# Mutating a minibinder against Klebsiella TolB

The starting design was a 72-residue minibinder that lay against the Klebsiella translocation protein TolB with two helices and a strand. Structures and binding effects here are model predictions, so experiments might show something different.

Target sequence (possibly a single domain): MAFALSKTGSLNLYVMDLGSGQIRQVTNGRSNNTEPSWFPDSQNLAFTSDQAGRPQVYKVNINGGTPQRITWEGSQNQDADVSADGKTMVMVSSAGGQQHIAKQDLETGGVQVLSSTFFRRNAKSGT

Starting design: RRRRRRRLKRKARELLRAAREAIRKGAAKDPEQREINDALANFAKIVLRRDDDDNDDEFTAEVNGYRIILTA

Modelled complex:
Amino acid sequence: MAFALSKTGSLNLYVMDLGSGQIRQVTNGRSNNTEPSWFPDSQNLAFTSDQAGRPQVYKVNINGGTPQRITWEGSQNQDADVSADGKTMVMVSSAGGQQHIAKQDLETGGVQVLSSTFFRRNAKSGT
Amino acid sequence: RRRRRRRLKRKARELLRAAREAIRKGAAKDPEQREINDALANFAKIVLRRDDDDNDDEFTAEVNGYRIILTA
Repeated sequence: MAFALSKTGSLNLYVMDLGSGQIRQVTNGRSNNTEPSWFPDSQNLAFTSDQAGRPQVYKVNINGGTPQRITWEGSQNQDADVSADGKTMVMVSSAGGQQHIAKQDLETGGVQVLSSTFFRRNAKSGT
Repeated sequence: RRRRRRRLKRKARELLRAAREAIRKGAAKDPEQREINDALANFAKIVLRRDDDDNDDEFTAEVNGYRIILTA
């Protein structure tokens, strides 16, 4: 079970072993790290991080290692959902201030727009 | 949306069960892990008590001084 948690400062990712109840901190640092999605290997997480200044998707091994940025197209990418076969992910992608749903091939890095309709999460001002 | 709400509540039930078991067993060996387990149990209860509403794919709450985000 993966979740984001902060006591003070920035949000980081944690994993709980549901059998033992043990909790491991997976990410540490001053960036906000949220929206985890499991790879089917149960060893890696995709997640949203503002480490690069704007939200992008990173991959991290829960047993250790430095998160690696996996989205390089568009100005922002967030809220990834890794496919059941681990070969693709879908995400909210932004280009030119407009959001759309995109699919990325995780082997090639190729990105395909799935929706030409604006996706609006911008109404959260004051809420 | 109904499917995603079911995922969130399912995750919350699993989280509550695991956190309570860890608390009962004294599995956490340091005070911070105990605090987090208590916060997670209370957070899971909040998720499970929610009525139907139009939520995103995630729920955020501040519990026992921890800001927690559970994603569906």

The binder's second strand paired with the target's first, with R67 and I69 making backbone hydrogen bonds to target S6 and A4. Helix 1 rested on target M1, M16, L18 and G21, while helix 2 covered F3, L5 and I23. Each round mutated the reference, meaning the best design so far.

## Round 1: G65->Y + R67->Y

Loop residue G65 grazed target S6 and K7, while R67 bonded to S6 and leaned on L11. Two tyrosines here were predicted to diminish binding sharply. No reliable pose emerged, leaving the cause open, though the loop may need glycine's flexibility.

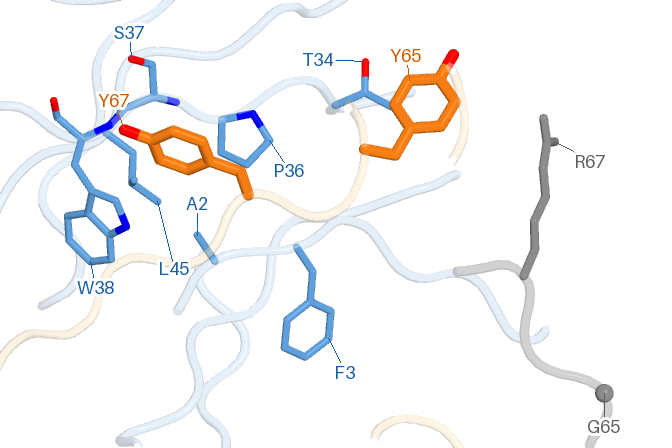
G65->Y + R67->Y overlaid on the earlier pose near target F3, T34 and P36, with old side chains gray, new ones orange and target residues blue. The close-ups each come from a single predicted structure, whose polar contacts are dashed; the text counts only contacts that most of the models share.

## Round 2: R67->F + I69->F

Both strand residues originally touched target L11. With phenylalanines, predicted binding was reduced. The backbone bonds survived and F69 reached target A4 and T34, but neither ring kept L11. Despite new contacts elsewhere, aromatics may fit this strand poorly.

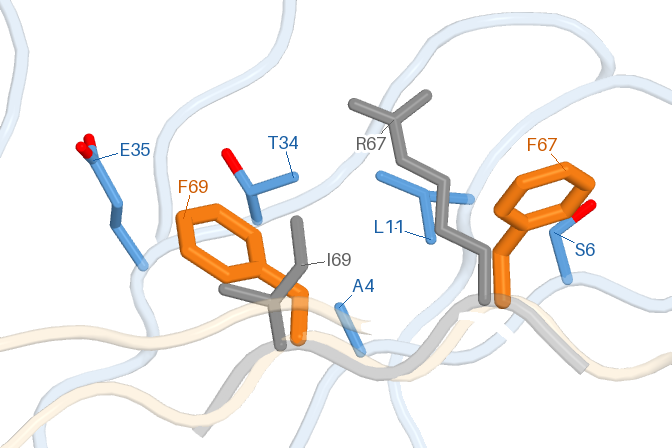
R67->F + I69->F with target A4, S6, L11 and T34.

## Round 3: A19->W + L40->V

A19 in helix 1 skimmed target M16, and L40 in helix 2 sat on F3. Predicted binding was essentially unchanged. W19 found no stable partner, while V40 kept F3 and added I23, suggesting that a smaller hydrophobe could serve there.

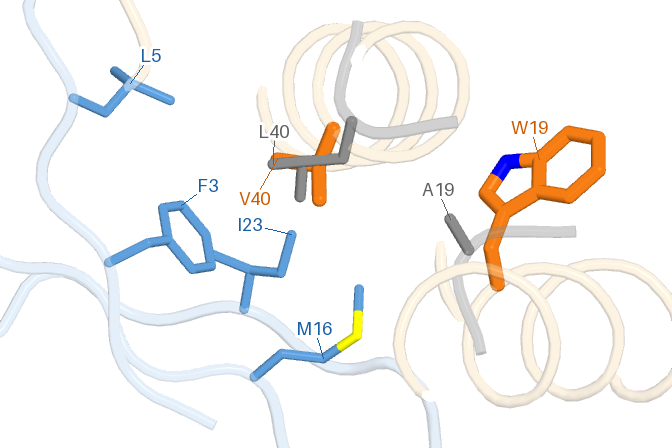
A19->W + L40->V with target F3, M16 and I23.

## Round 4: I36->V + L70->M

I36 in helix 2 bridged target L5 and I23, while L70 on strand 2 lightly touched M1, A2 and F3. Predicted binding was greatly reduced. V36 retained only I23, and M70 just brushed M1. Thinner hydrophobic packing was a possible cause, though the two mutations could not be separated.

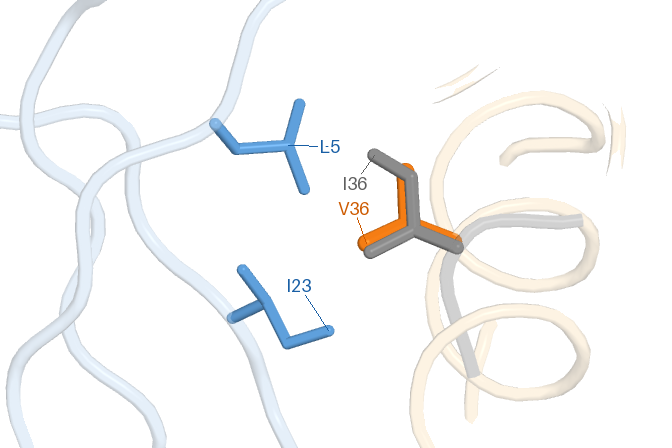
I36->V with target L5 and I23.

## Round 5: L40->H + I69->Y

L40 covered target F3, and I69 bonded to A4 while touching L11. This pair was predicted to diminish binding severely, and no trustworthy pose was found. A polar histidine against F3, a bulky ring on the paired strand, or both may have been responsible.

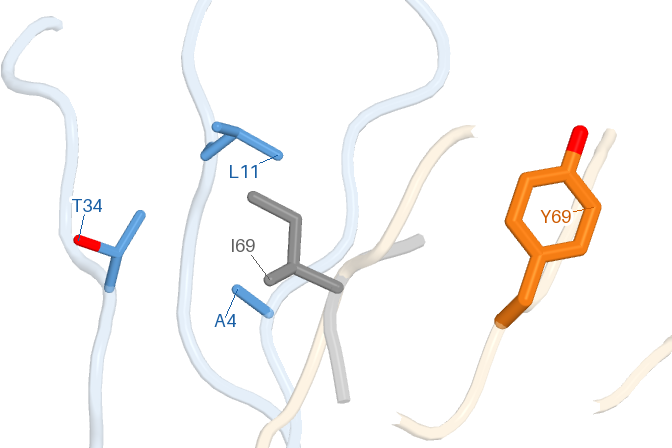
I69->Y overlaid on the earlier pose with target A4, L11 and T34.

## Round 6: E35->H + E58->V

Binder E35 formed a salt bridge with target K7, while binder E58 sat near the target's own E35, a like charge. The mutations left predicted binding about the same. H35 lost the bridge, and V58 touched target A123. Losing an attraction may have offset removing a repulsion.

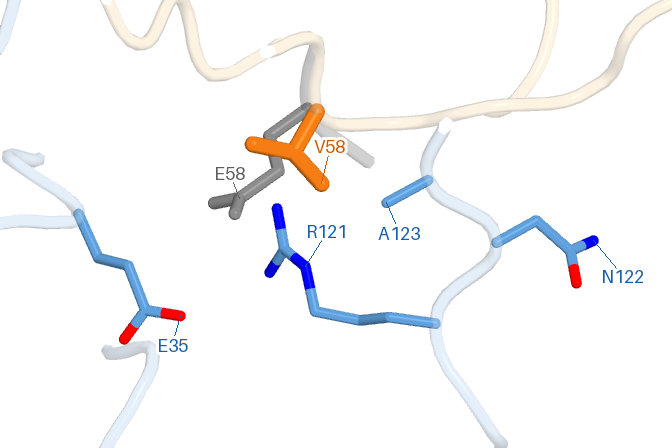
E58->V with target E35, R121, N122 and A123.

## Round 7: N37->L

N37 in helix 2 made only glancing contact with target M16, G21 and I23. Leucine was predicted to boost binding, and this became the reference. L37 settled against I23, while target M16 traded contact with binder L15 for A18. A nonpolar side chain probably suited this greasy patch better than an amide.

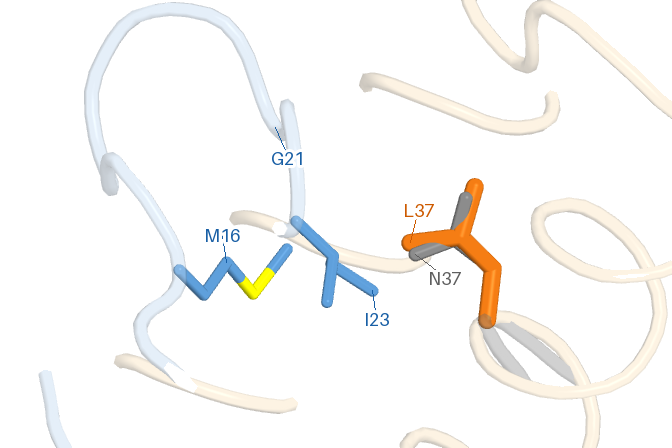
N37->L with target M16, G21 and I23.

## Round 8: K11->R + E14->Y

In helix 1, K11 lay against target M1 and E14 against L18. Predicted binding was strongly reduced. Both replacements merely brushed the target, so their broader ends may have fitted less snugly than the original side chains.

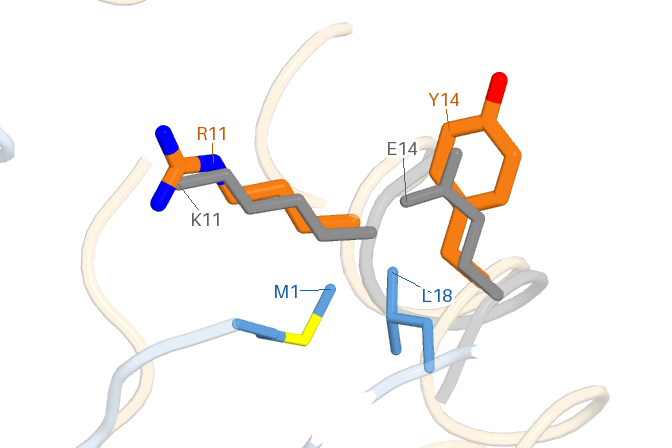
K11->R + E14->Y with target M1 and L18.

## Round 9: E58->Q + L70->F

E58 faced the negative charge of target E35, and L70 skimmed the target's first three residues. Together, the mutations were predicted to diminish binding. Q58 removed the repulsion and F70 pressed on target M1 and F3, but binder R67 lost target L11 and I68 lost L5. The ring may have nudged the paired strand out of place.

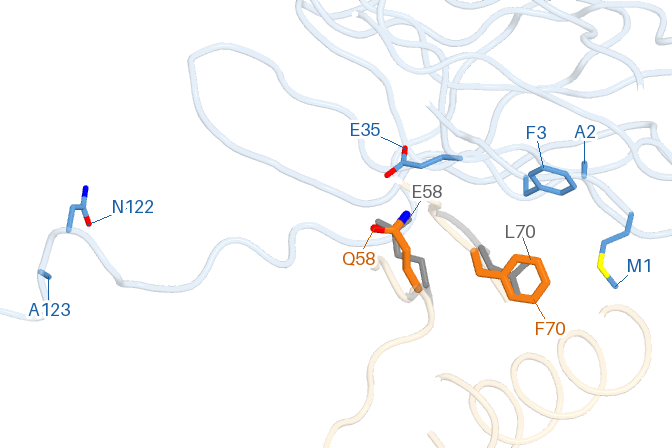
E58->Q + L70->F with target M1, F3 and E35.

## Round 10: V47->I + D57->K

V47 in helix 2 had no lasting target contact, while loop residue D57 sat close to target D79. Predicted binding was improved, and both mutations were carried forward. K57 formed a salt bridge with D79, whereas I47 stayed off the interface. Turning repulsion into attraction was the likely explanation, although it was not tested alone.

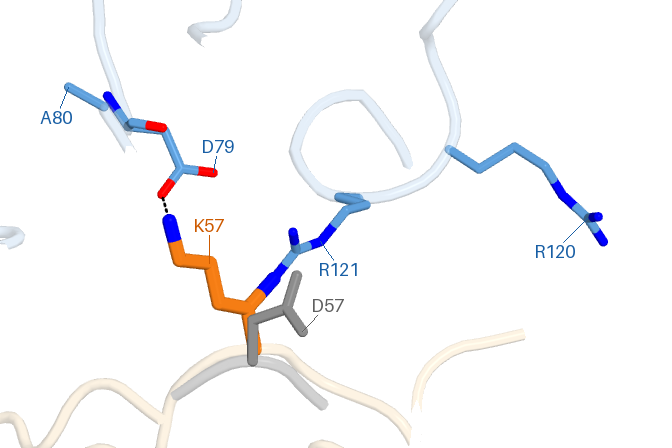
D57->K with target D79, R120 and R121.

## Round 11: L15->Y + A27->R

L15 in helix 1 rested on target M1, and loop residue A27 grazed S20. The pair was predicted to diminish binding substantially. Yet Y15 touched target M1, F3 and M16 and hydrogen-bonded to the A2 backbone, while R27 bonded to G19 and Q22. Binder Q33 lost packing against target I23, but the contacts did not readily explain so large a drop.

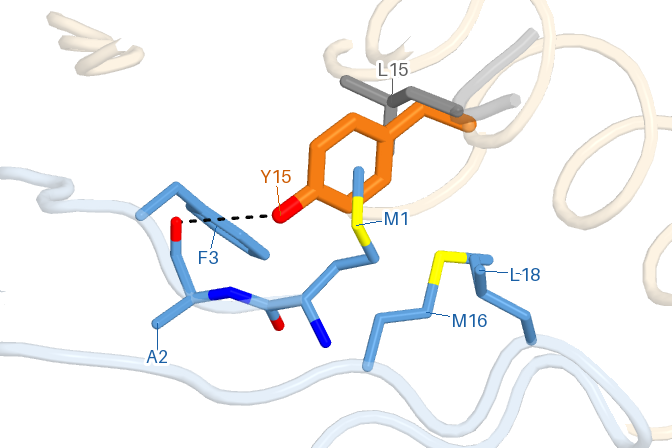
L15->Y with target M1, A2, F3 and M16.

## Round 12: K25->Y

K25 in helix 1 made no consistent target contact. With tyrosine, predicted binding was effectively unchanged, probably because Y25 found no partner either. Binder I36 also lost target L5 without evident cost, so that contact alone seemed unlikely to explain round 4.

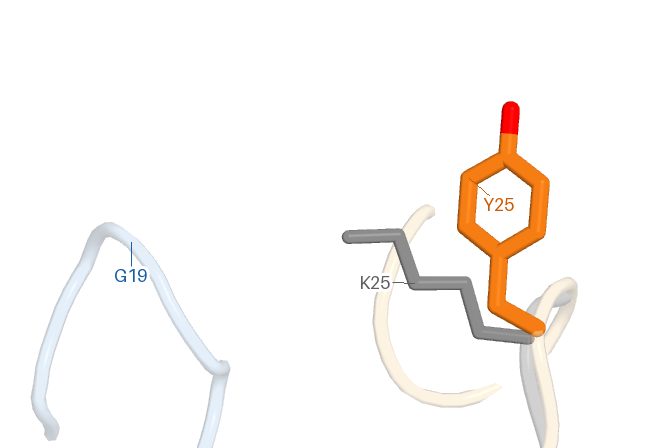
K25->Y with target G19.

## Round 13: E14->F + L15->V

In the reference, E14 only brushed target M1 and L18, while L15 lay on M1. Predicted binding was much reduced. F14 contacted both M1 and L18, and V15 kept M1, so the contacts offered no clear cause. Valine's poor helix propensity may have contributed.

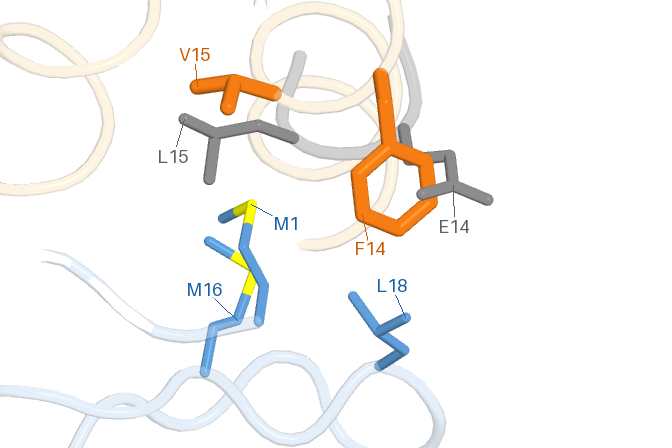
E14->F + L15->V with target M1, M16 and L18.

## Round 14: R67->T

R67 joined the strand pairing at target S6 and touched L11. Threonine made no appreciable difference to predicted binding, and the reference stayed. T67 kept both interactions, suggesting that arginine's charge and length were dispensable.

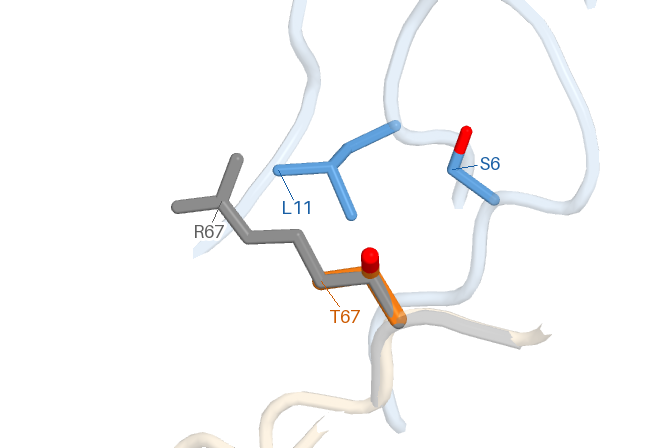
R67->T with target S6 and L11.

## Round 15: A19->I + Q33->F

A19 lightly touched target M16, while Q33 in helix 2 lay against I23 and hydrogen-bonded to its backbone. These mutations were predicted to diminish binding markedly. I19 gained contact with M16, but F33 lost the bond and most of the packing. Since position 19 had tolerated tryptophan in round 3, losing glutamine was the likelier cause.

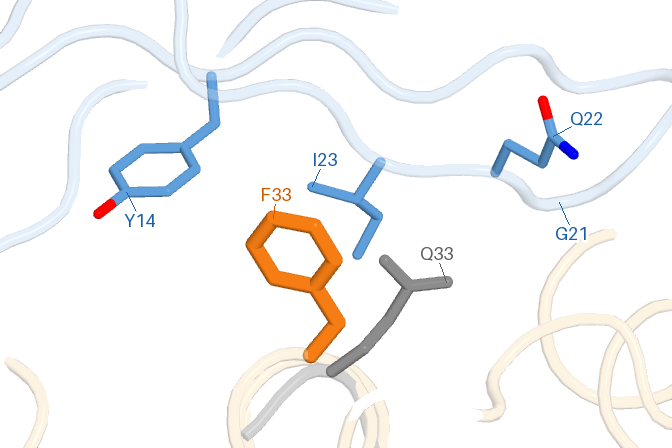
Q33->F with target G21, Q22 and I23.

## Round 16: R4->N + L15->M

In helix 1, R4 had no stable target partner, and L15 contacted target M1. Predicted binding was improved, making this the new reference. N4 stayed clear of the target and M15 kept M1, while binder L40 gained target I23 and I36 lost L5. Flexible methionine may have let the helices settle better, though its effect was not isolated.

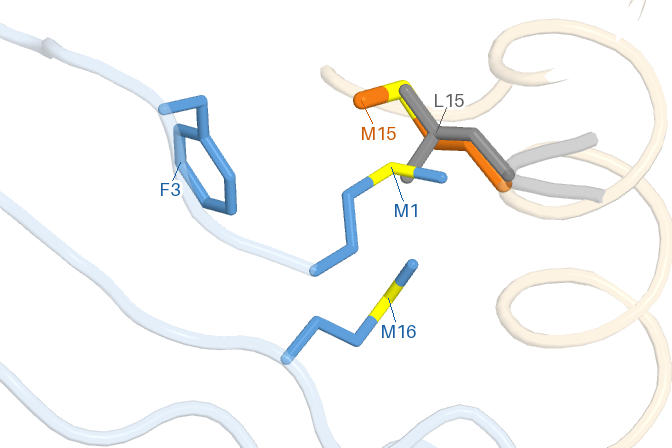
L15->M with target M1, F3 and M16.

## The resulting design

The best design carried R4->N + L15->M + N37->L + V47->I + D57->K. Its predicted binding was greatly improved over the start, with a confidently modelled interface.

Final sequence: RRRNRRRLKRKAREMLRAAREAIRKGAAKDPEQREILDALANFAKIILRRDDDDNDKEFTAEVNGYRIILTA

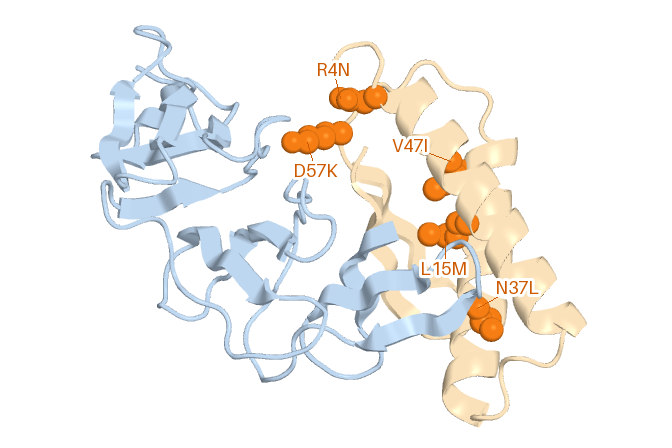
The final complex, with the target pale blue, the binder pale orange and mutated side chains as orange spheres.

## What this target wants

The predictions favor a binder strand paired with target A4 and S6 through positions 69 and 67, with Y66 and I68 covering target L5. Position 67 accepted arginine or threonine, and isoleucine at 69 held target L11.

They also favor aliphatic side chains at binder positions 36, 37 and 40 over target I23 and F3, with leucine at 37 the only isolated gain. The best design used flexible K11 and M15 against target M1, small A18 against M16 and L18, glutamine at 33 to bond with the I23 backbone, and lysine at 57 opposite target D79.

The predictions argue against aromatics at binder positions 14, 15, 33, 65, 67, 69 and 70, and against histidine at 40, although all were tested in pairs. Extra contacts alone were a poor guide, since several variants gained them while their predicted binding was reduced.